The target is a bacterial response regulator.

Target sequence: MEQVLLFSNSRKVFEVTNAITLGEYKLSWCTYDLLKENQYPHSDIIIMHFDKKMTKDGTFESIIKVKGRLGHTIPILALIEEGNPQDIFSILNAGAYDYLEKTDDIQKYRKKIDELALWNWYLKHSDQKNSSDD

Starting antibody Fv, with heavy (HC) and light (LC) chains each numbered sequentially: VH: EVQLVESGGGLVQPGGSLKLSCAASGFTFSNSEINWVRQAPGKGLEWVARIESKANNYDTYYADSVKDRFTISRDDSKNTAYLQMNNLKTEDTAVYYCARVNYQTPTYDSYWGQGTLVTVSS VL: QTVVTQEPSLTVSPGGTVTLTCGSSTGDVGLVYLANWVQQKPGQAPRGLIGSTINRFSGTPARFSGSLLGGKAALTLSGVQPEDEAEYYCLLTRDGLSVFGGGTKLTVL

Structure prediction before any mutation:
């Protein structure tokens, strides 16, 4: 079962993410305090939720920190509240794979997670073909 | 050792007020949600209110039965949560429990206090 | 007004398996609810067992498992012990608001 790690300071985002991942993914939840302390498990898919304040304050360093620890190819789905196009470009330039602006469309949210899982499957099969394992 | 200790219960007349405290130790209080749950004598559990952690913006939620009469709050510098109860009614008579839940990795735990009795009687 | 429904009582033999269910009057639990399971033994404070529908809290014995079953939250006890005799409450949360079920009295005979 593929592992999903949610970074969010929102219990409501945790509730929605838990509901749509149940039975298909193993979900872990961290607030951003735990990100700062590097106290989170290895995971296959990362979801990073940026509320309005965090979107305004900047998202780049958080994304870079996660990719630096978990690996350059880790797929990150960014949930971004009230972001302008510059905010979205910053998230993608930092290396997030995709983004979503609202979690109330649970089918769209689940589809985004499934797409990251599919990309992990492709990377695993491509990596096995061209493996440079130490 | 994790501890949650409720205090401030007692006998009060209908229409009166009480303020309950939940003093915590043995865990990081500021990252926890705190719930108040009550149990009338011989009855089941009834959820009353919740206050989220600092990281969750201290959001508050109330059961319909207590909305606008009860106010949950917390002081993280004192590791204490509070329940201000106004306009008390006889149906508010119960043991009031304070409960901590942490859903976050790596610590995934739940702790309950021993409760404090509130009796609303004329 | 959400009503959360549990079996009023169940009986199981020591070493047996029993499943408690928790349903909501407003719809399927698995789509919109976060479920918690709470144990209360006679004369004691409650104890959290399961959170976020499937996850054991620290210190919960491995014989307790949470799941979804037919649109309801479920608590399964496998290899039941005499000390599991207790009342079990389901707590369902949706949009920040929580509601307890009426509780299931589990008798171990």
């Amino acid at each position: 079962m593929e592992q999903v790690l949610l970074f969010s300071n929102s219990r409501k985002v945790f509730e929605v993410t838990n509901a749509i991942t149940l039975g298909e993914y193993k979900l872990s939840w961290c607030t951003y305090d735990l990100l700062k302390e590097n106290q989170y498990p290895h995971s296959d898919i990362i979801i990073m939720h940026f509320d309005k304040k965090m979107t305004k304050d900047g998202t780049f360093e958080s994304i870079i920190k996660v990719k630096g620890r978990l690996g350059h190819t880790i797929p990150i789905l960014a949930l971004i509240e009230e972001g302008n196009p510059q905010d979205i470009f910053s998230i993608l330039n930092a290396g997030a794979y995709d983004y979503l602006e609202k979690t109330d469309d649970i089918q769209k949210y689940r589809k985004k997670i499934d797409e990251l899982a599919l990309w992990n499957w492709y990377l695993k099969h491509s990596d096995q073909k061209n493996s440079s394992d130490d | 050792e994790v501890q949650l200790v409720e205090s401030g219960g007692g006998l009060v007349q209908p229409g009166g007020s009480l303020k309950l405290s939940c003093a915590a130790s043995g865990f990081t209080f500021s990252n926890s949600e705190i719930n108040w749950v009550r149990q009338a004598p011989g009855k089941g559990l009834e959820w009353v209110a919740r206050i989220e952690s600092k990281a969750n913006n201290y959001d508050t939620y109330y059961a319909d039965s207590v909305k606008d009469r009860f106010t949950i709050s917390r002081d993280d510098s004192k590791n204490t949560a509070y329940l201000q109860m106004n306009n008390l009614k006889t149906e508010d008579t119960a043991v009031y429990y304070c409960a901590r839940v942490n859903y976050q990795t790596p610590t995934y735990d739940s702790y309950w206090g021993q409760g404090t009795l509130v009796t609303v009687s004329s | 007004q959400t009503v959360v429904t549990q079996e009023p009582s169940l009986t199981v033999s020591p070493g047996g398996t029993v499943t408690l269910t928790c349903g909501s009057s407003t719809g399927d639990v698995g789509l919109v609810y976060l479920a918690n399971w709470v144990q209360q033994k006679p004369g004691q404070a409650p104890r959290g067992l399961i959170g976020s529908t499937i996850n054991r809290f620290s210190g919960t014995p491995a014989r307790f498992s949470g799941s979804l079953l037919g649109g309801k939250a479920a608590l399964t006890l496998s290899g039941v012990q005499p000390e599991d005799e207790a009342e079990y409450y389901c707590l369902l949360t949706r949009d920040g608001l929580s509601v307890f079920g009426g509780g299931t009295k589990l008798t171990v005979l």

All structures and binding effects described here are computed predictions, not laboratory measurements.

## Step 1: CDR-H3

What do you predict HC T105->G does to target engagement?

Result: Probably weaker engagement. Threonine rests against target S28 and P41 and shares a backbone hydrogen bond with W29. With glycine, the binder cannot be placed reliably, perhaps because the loop loses packing and gains flexibility. The parent sequence stays.

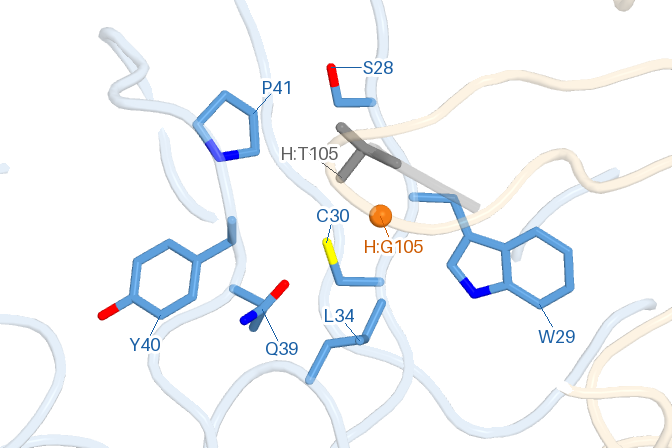
HC T105->G near target S28, W29 and P41, with the old side chain gray, the new residue orange and the target blue. Dashes in these pictures mark polar contacts in a single prediction; the description keeps to bonds found in a majority of the models.

## Step 2: CDR-H2

Would swapping the parent sequence for the HC A55->S variant improve our hit?

Result: No, a lateral change is predicted. Serine keeps the contact with target T31 and hydrogen-bonds to D33, while LC D95 gains a backbone hydrogen bond to target E15. These bring no evident advantage, so alanine stays.

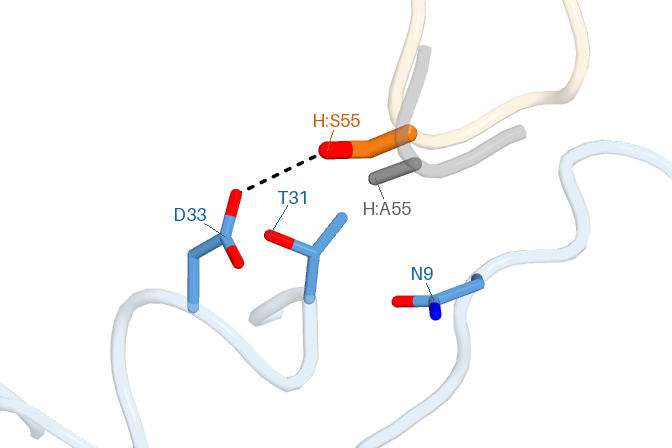
HC A55->S near target N9, T31 and D33.

## Step 3: CDR-L1

Would LC L34->M hurt how this binder sticks?

Result: No, it is expected to help. Both side chains lie against target F14 and E15, so the contacts do not explain the gain, though flexible methionine may fit more comfortably. It joins the parent sequence.

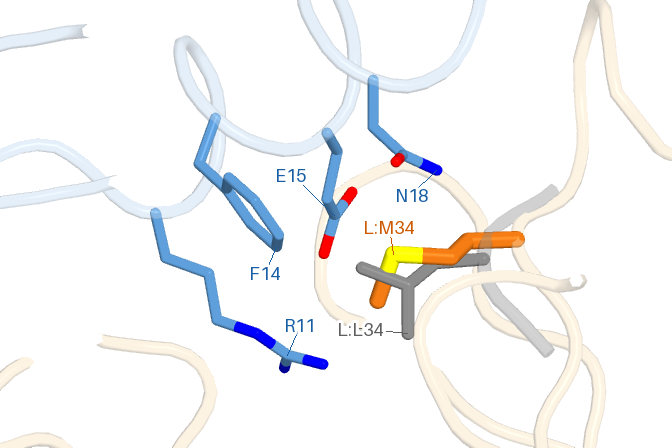
LC L34->M near target F14 and E15.

## Step 4: CDR-L2

Does LC T53->Q reduce the binder's hold on the target?

Result: Yes, the predicted hold is reduced. Glutamine still touches target L22 and adds a hydrogen bond to N18, but HC N56 loses its packing against target W29. The longer side chain may shift the fit. Threonine stays.

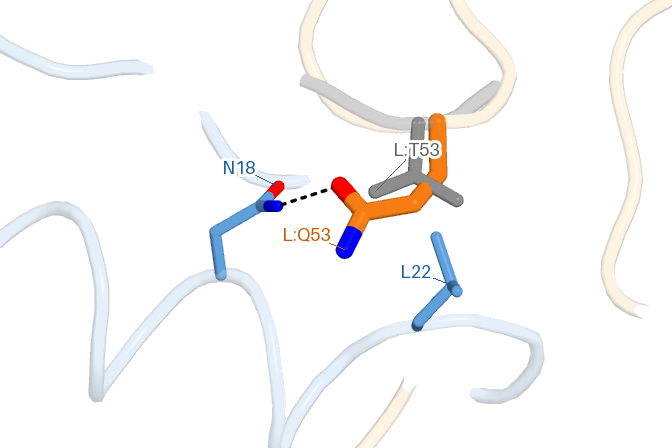
LC T53->Q near target N18 and L22.

## Step 5: CDR-H3

Does HC Q104->L tend to improve or spoil binding?

Result: It seems to do neither in the model. Leucine gives up hydrogen bonding to target T31, keeps the packing against W29 and T31, and adds C30. Nonpolar contact may offset the lost bonds. Glutamine stays.

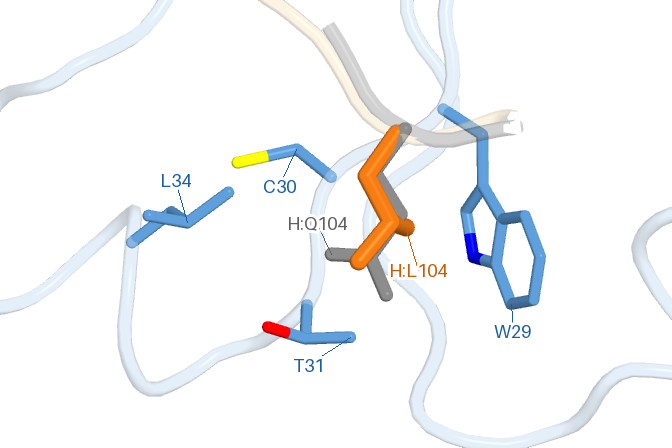
HC Q104->L near target W29, C30 and T31.

## Step 6: CDR-H2

With LC M34 in place, does HC A55->S help or hurt?

Result: Neither, by prediction. Serine sits against target T31 as alanine does, this time without bonding to D33. We keep alanine.

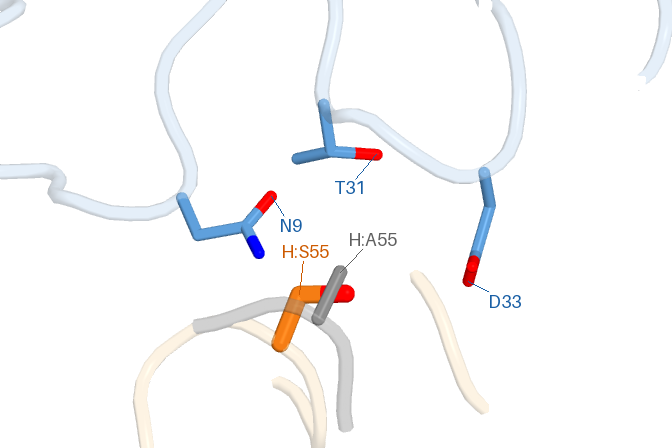
HC A55->S beside target N9, T31 and D33.

## Step 7: CDR-H3 and CDR-L1

What do you predict for engagement with HC Y103->W, HC T105->L and LC G30->V together?

Result: Probably much weaker engagement. In the parent sequence, HC Y103 meets target F14 and W29, HC T105 lies along target S28 to C30 and P41, and LC G30 grazes target A19 and L22. The variant yields no trustworthy complex and is dropped. Crowding is plausible, but no single mutation can be blamed.

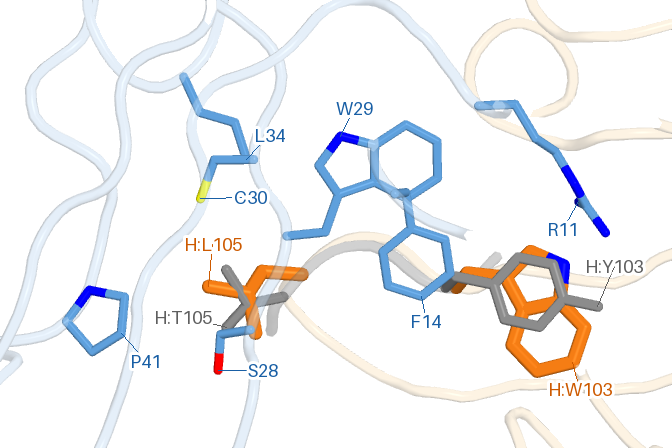
HC Y103->W and HC T105->L near target F14, W29 and P41.

## Step 8: CDR-L1

Would switching to the LC M34->Y variant improve our hit?

Result: No, a large setback is predicted. Tyrosine keeps target E15 and hydrogen-bonds to R11, but leaves F14. HC N56 also loses target W29, and HC Q104 its bond to the target T31 backbone. The rigid ring may fit poorly here. Methionine stays.

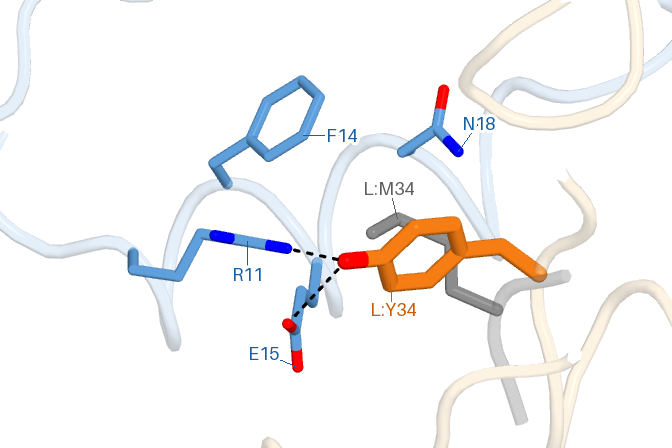
LC M34->Y near target R11, F14 and E15.

## Step 9: CDR-L2

Would LC I54->L hurt how the binder sticks?

Result: No real effect is expected. Both isomers pack against target L22, which seems to accept either hydrophobic shape. Isoleucine stays.

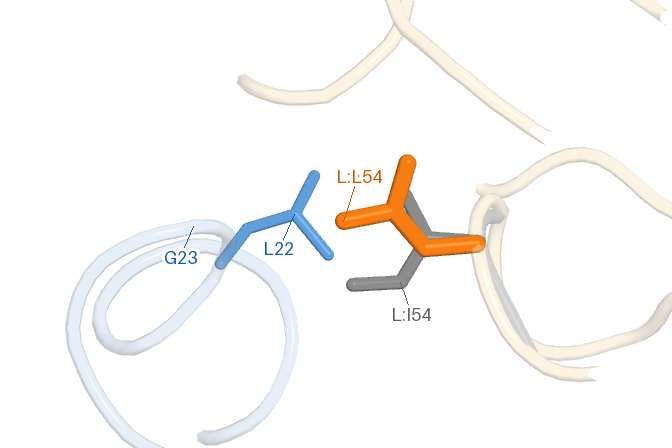
LC I54->L near target L22 and G23.

## Step 10: CDR-H1

Does HC N31->R loosen the binder's hold?

Result: No, the modelled hold becomes firmer. Asparagine has no steady partner, whereas the long, positive arginine forms a salt bridge with target D33, a likely source of the gain. HC Q104 also picks up target C30. Arginine enters the parent sequence.

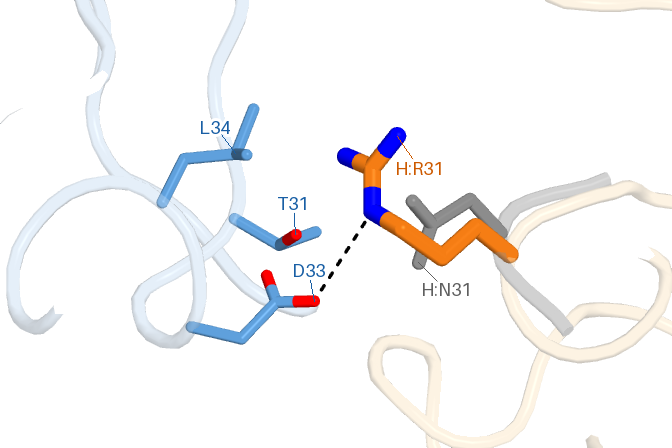
HC N31->R near target T31, D33 and L34.

## Step 11: CDR-H3

Can you tell whether HC Y103->N improves or spoils binding?

Result: It is predicted to spoil it. Tyrosine now hydrogen-bonds to target R11 besides touching F14 and W29, while asparagine keeps only F14. Packing elsewhere thins too, including that of LC M34 against target E15. Tyrosine stays.

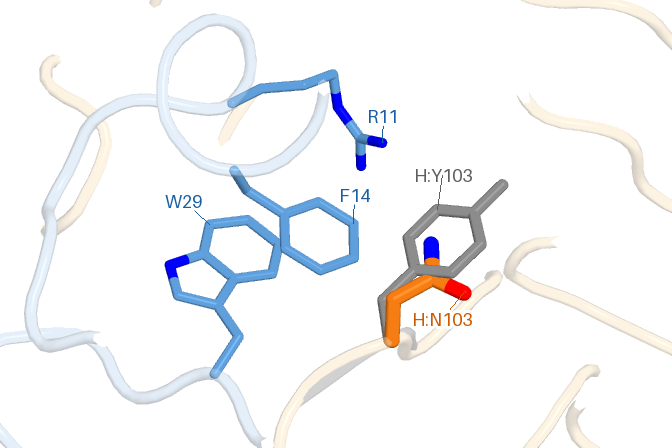
HC Y103->N near target R11, F14 and W29.

## Step 12: CDR-H3

Does HC Y103->A help or hurt?

Result: It hurts badly, by prediction. Alanine loses all of tyrosine's steady contacts, HC R50 stops packing against target R11, and HC N56 loses its bond to target N9. In this parent sequence, the ring appears to steady its neighbors as well, and we keep it.

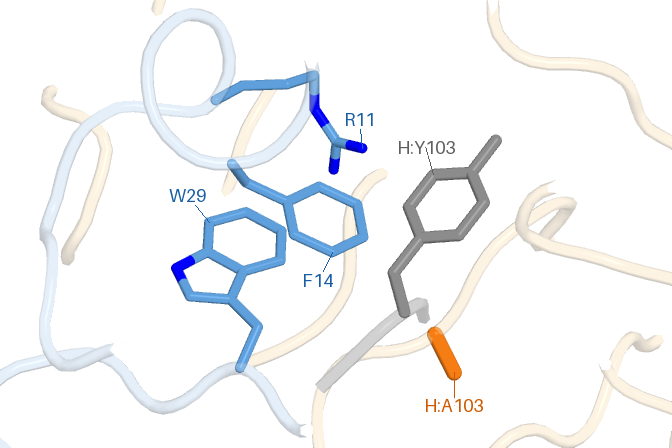
HC Y103->A near target R11, F14 and W29.

## Step 13: CDR-H3, CDR-L2 and CDR-L3

What follows for engagement from HC Y103->S, LC I54->E and LC G96->N?

Result: Much weaker engagement is expected. HC S103 has no steady contact, LC E54 sets a charge against hydrophobic target L22, and LC N96 only brushes target R11, K12 and E15. Other HC contacts with target N9, R11 and K12 disappear. We cannot separate the mutations' effects, and none is kept.

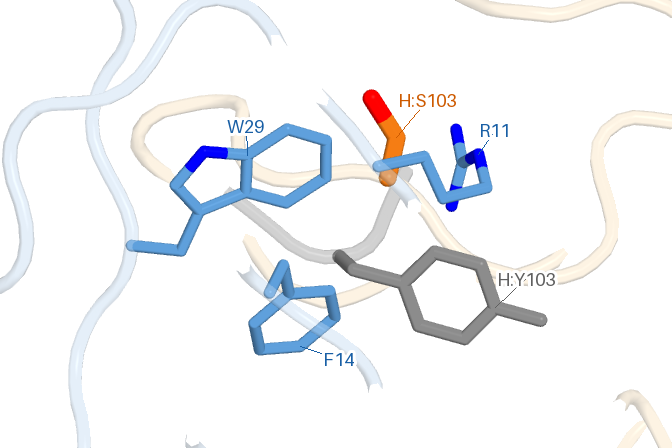
HC Y103->S near target R11, F14 and W29.

## Step 14: CDR-H1 and CDR-H3

Would a variant carrying HC R31->K, HC Y103->S and HC T105->W improve our hit?

Result: Yes, an improvement is predicted. HC W105 keeps the backbone bond to target W29 and extends the packing from C30 and P41 to S28, Q39 and Y40. HC K31 pairs with target E37 instead of D33. HC S103 touches target F14 and W29 without tyrosine's bond to R11, and HC Q104 loses its hold on target C30 and its bonds to T31. Tryptophan's broad ring may outweigh these losses, though this step cannot assign credit. All three mutations join the parent sequence.

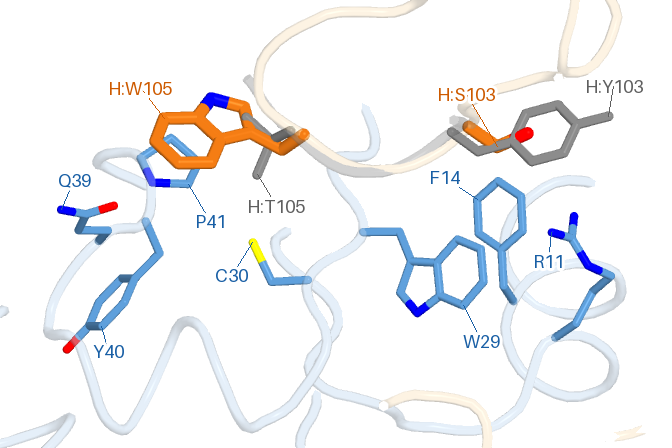
HC T105->W and HC Y103->S near target F14, W29, Q39, Y40 and P41.

## Step 15: CDR-H2 and CDR-L3

Would HC R50->Y, HC A55->K and LC T93->K hurt how the binder sticks?

Result: Yes, they are predicted to hurt. HC Y50 replaces a like-charge encounter with target R11 by a hydrogen bond, but LC K93, while pairing with target E15, brings another positive charge near R11. HC K55 leaves target T31, and HC K31 loses its salt bridge. The losses seem to dominate, and the set is dropped.

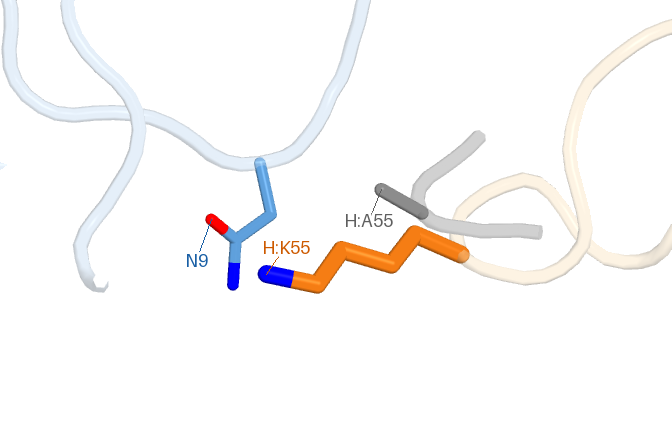
HC A55->K near target N9, with the old binder laid onto the new pose.

## Step 16: CDR-H3

Does HC W105->T reduce the binder's hold?

Result: Yes, the predicted hold is greatly reduced. Without tryptophan's reach from target S28 and C30 to Q39, Y40 and P41, no dependable pose emerges. Threonine serves earlier alongside HC Y103, so the design with HC S103 apparently relies on tryptophan, which stays.

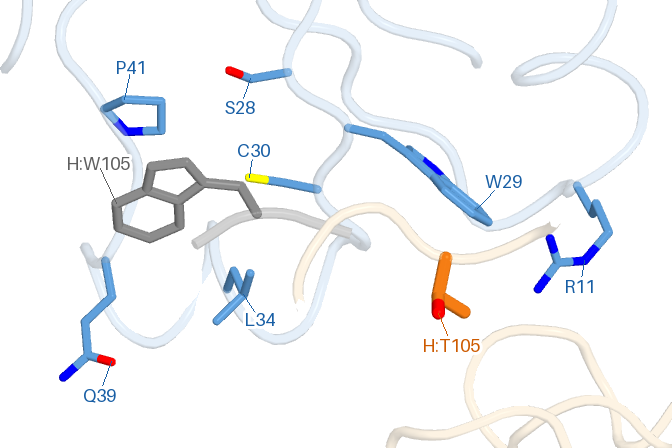
HC W105->T near target S28, C30, Q39 and P41, with the variant laid onto the earlier pose.

## Step 17: CDR-H1, CDR-L1 and CDR-L3

Do HC E33->R, LC M34->V and LC D95->L together improve or spoil binding?

Result: They are predicted to spoil it severely. In the parent sequence, these positions supply a salt bridge to target R11, packing against F14 and a backbone bond to E15, respectively. The variant has no credible placement and is dropped. Repulsion from target R11 is a plausible cause, but is not tested alone.

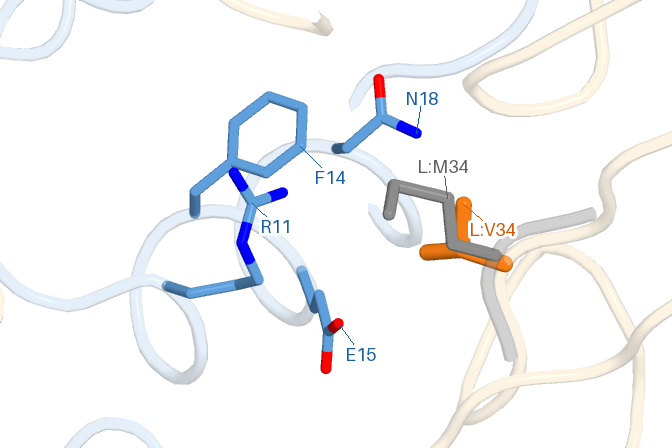
LC M34->V near target R11, F14 and E15.

## What the target wants

The best design comes from step 14 and is predicted to bind far better than the start. It carries HC N31->K, HC Y103->S, HC T105->W and LC L34->M.

Final sequence: VH: EVQLVESGGGLVQPGGSLKLSCAASGFTFSKSEINWVRQAPGKGLEWVARIESKANNYDTYYADSVKDRFTISRDDSKNTAYLQMNNLKTEDTAVYYCARVNSQWPTYDSYWGQGTLVTVSS VL: QTVVTQEPSLTVSPGGTVTLTCGSSTGDVGLVYMANWVQQKPGQAPRGLIGSTINRFSGTPARFSGSLLGGKAALTLSGVQPEDEAEYYCLLTRDGLSVFGGGTKLTVL

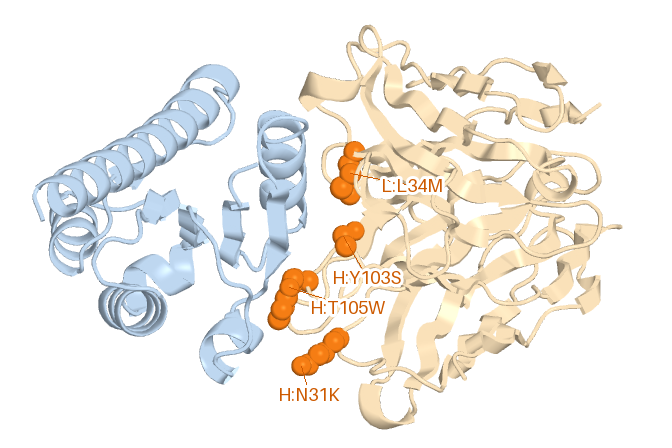
The final complex, with the target pale blue, the binder pale orange and side chains that differ from the start as orange spheres.

The predictions favor tryptophan at HC 105, bonded through its backbone to target W29 and spread over the Q39 to P41 loop. They also favor a long positive side chain at HC 31 for target D33 or E37, and methionine at LC 34 against target F14. Around these, acidic HC E33 and HC E52 pair with target R11, while LC T53, LC I54 and LC L68 cover target L22. Serine at HC 55 and leucine at HC 104 or LC 54 make little difference.

The predictions argue against glycine at HC 105, tyrosine at LC 34, glutamine at LC 53 and, more tentatively, added positive charge near target R11. They also disfavor shrinking HC Y103 while HC 105 is threonine: a small residue at HC 103 fares well only in a design with HC W105.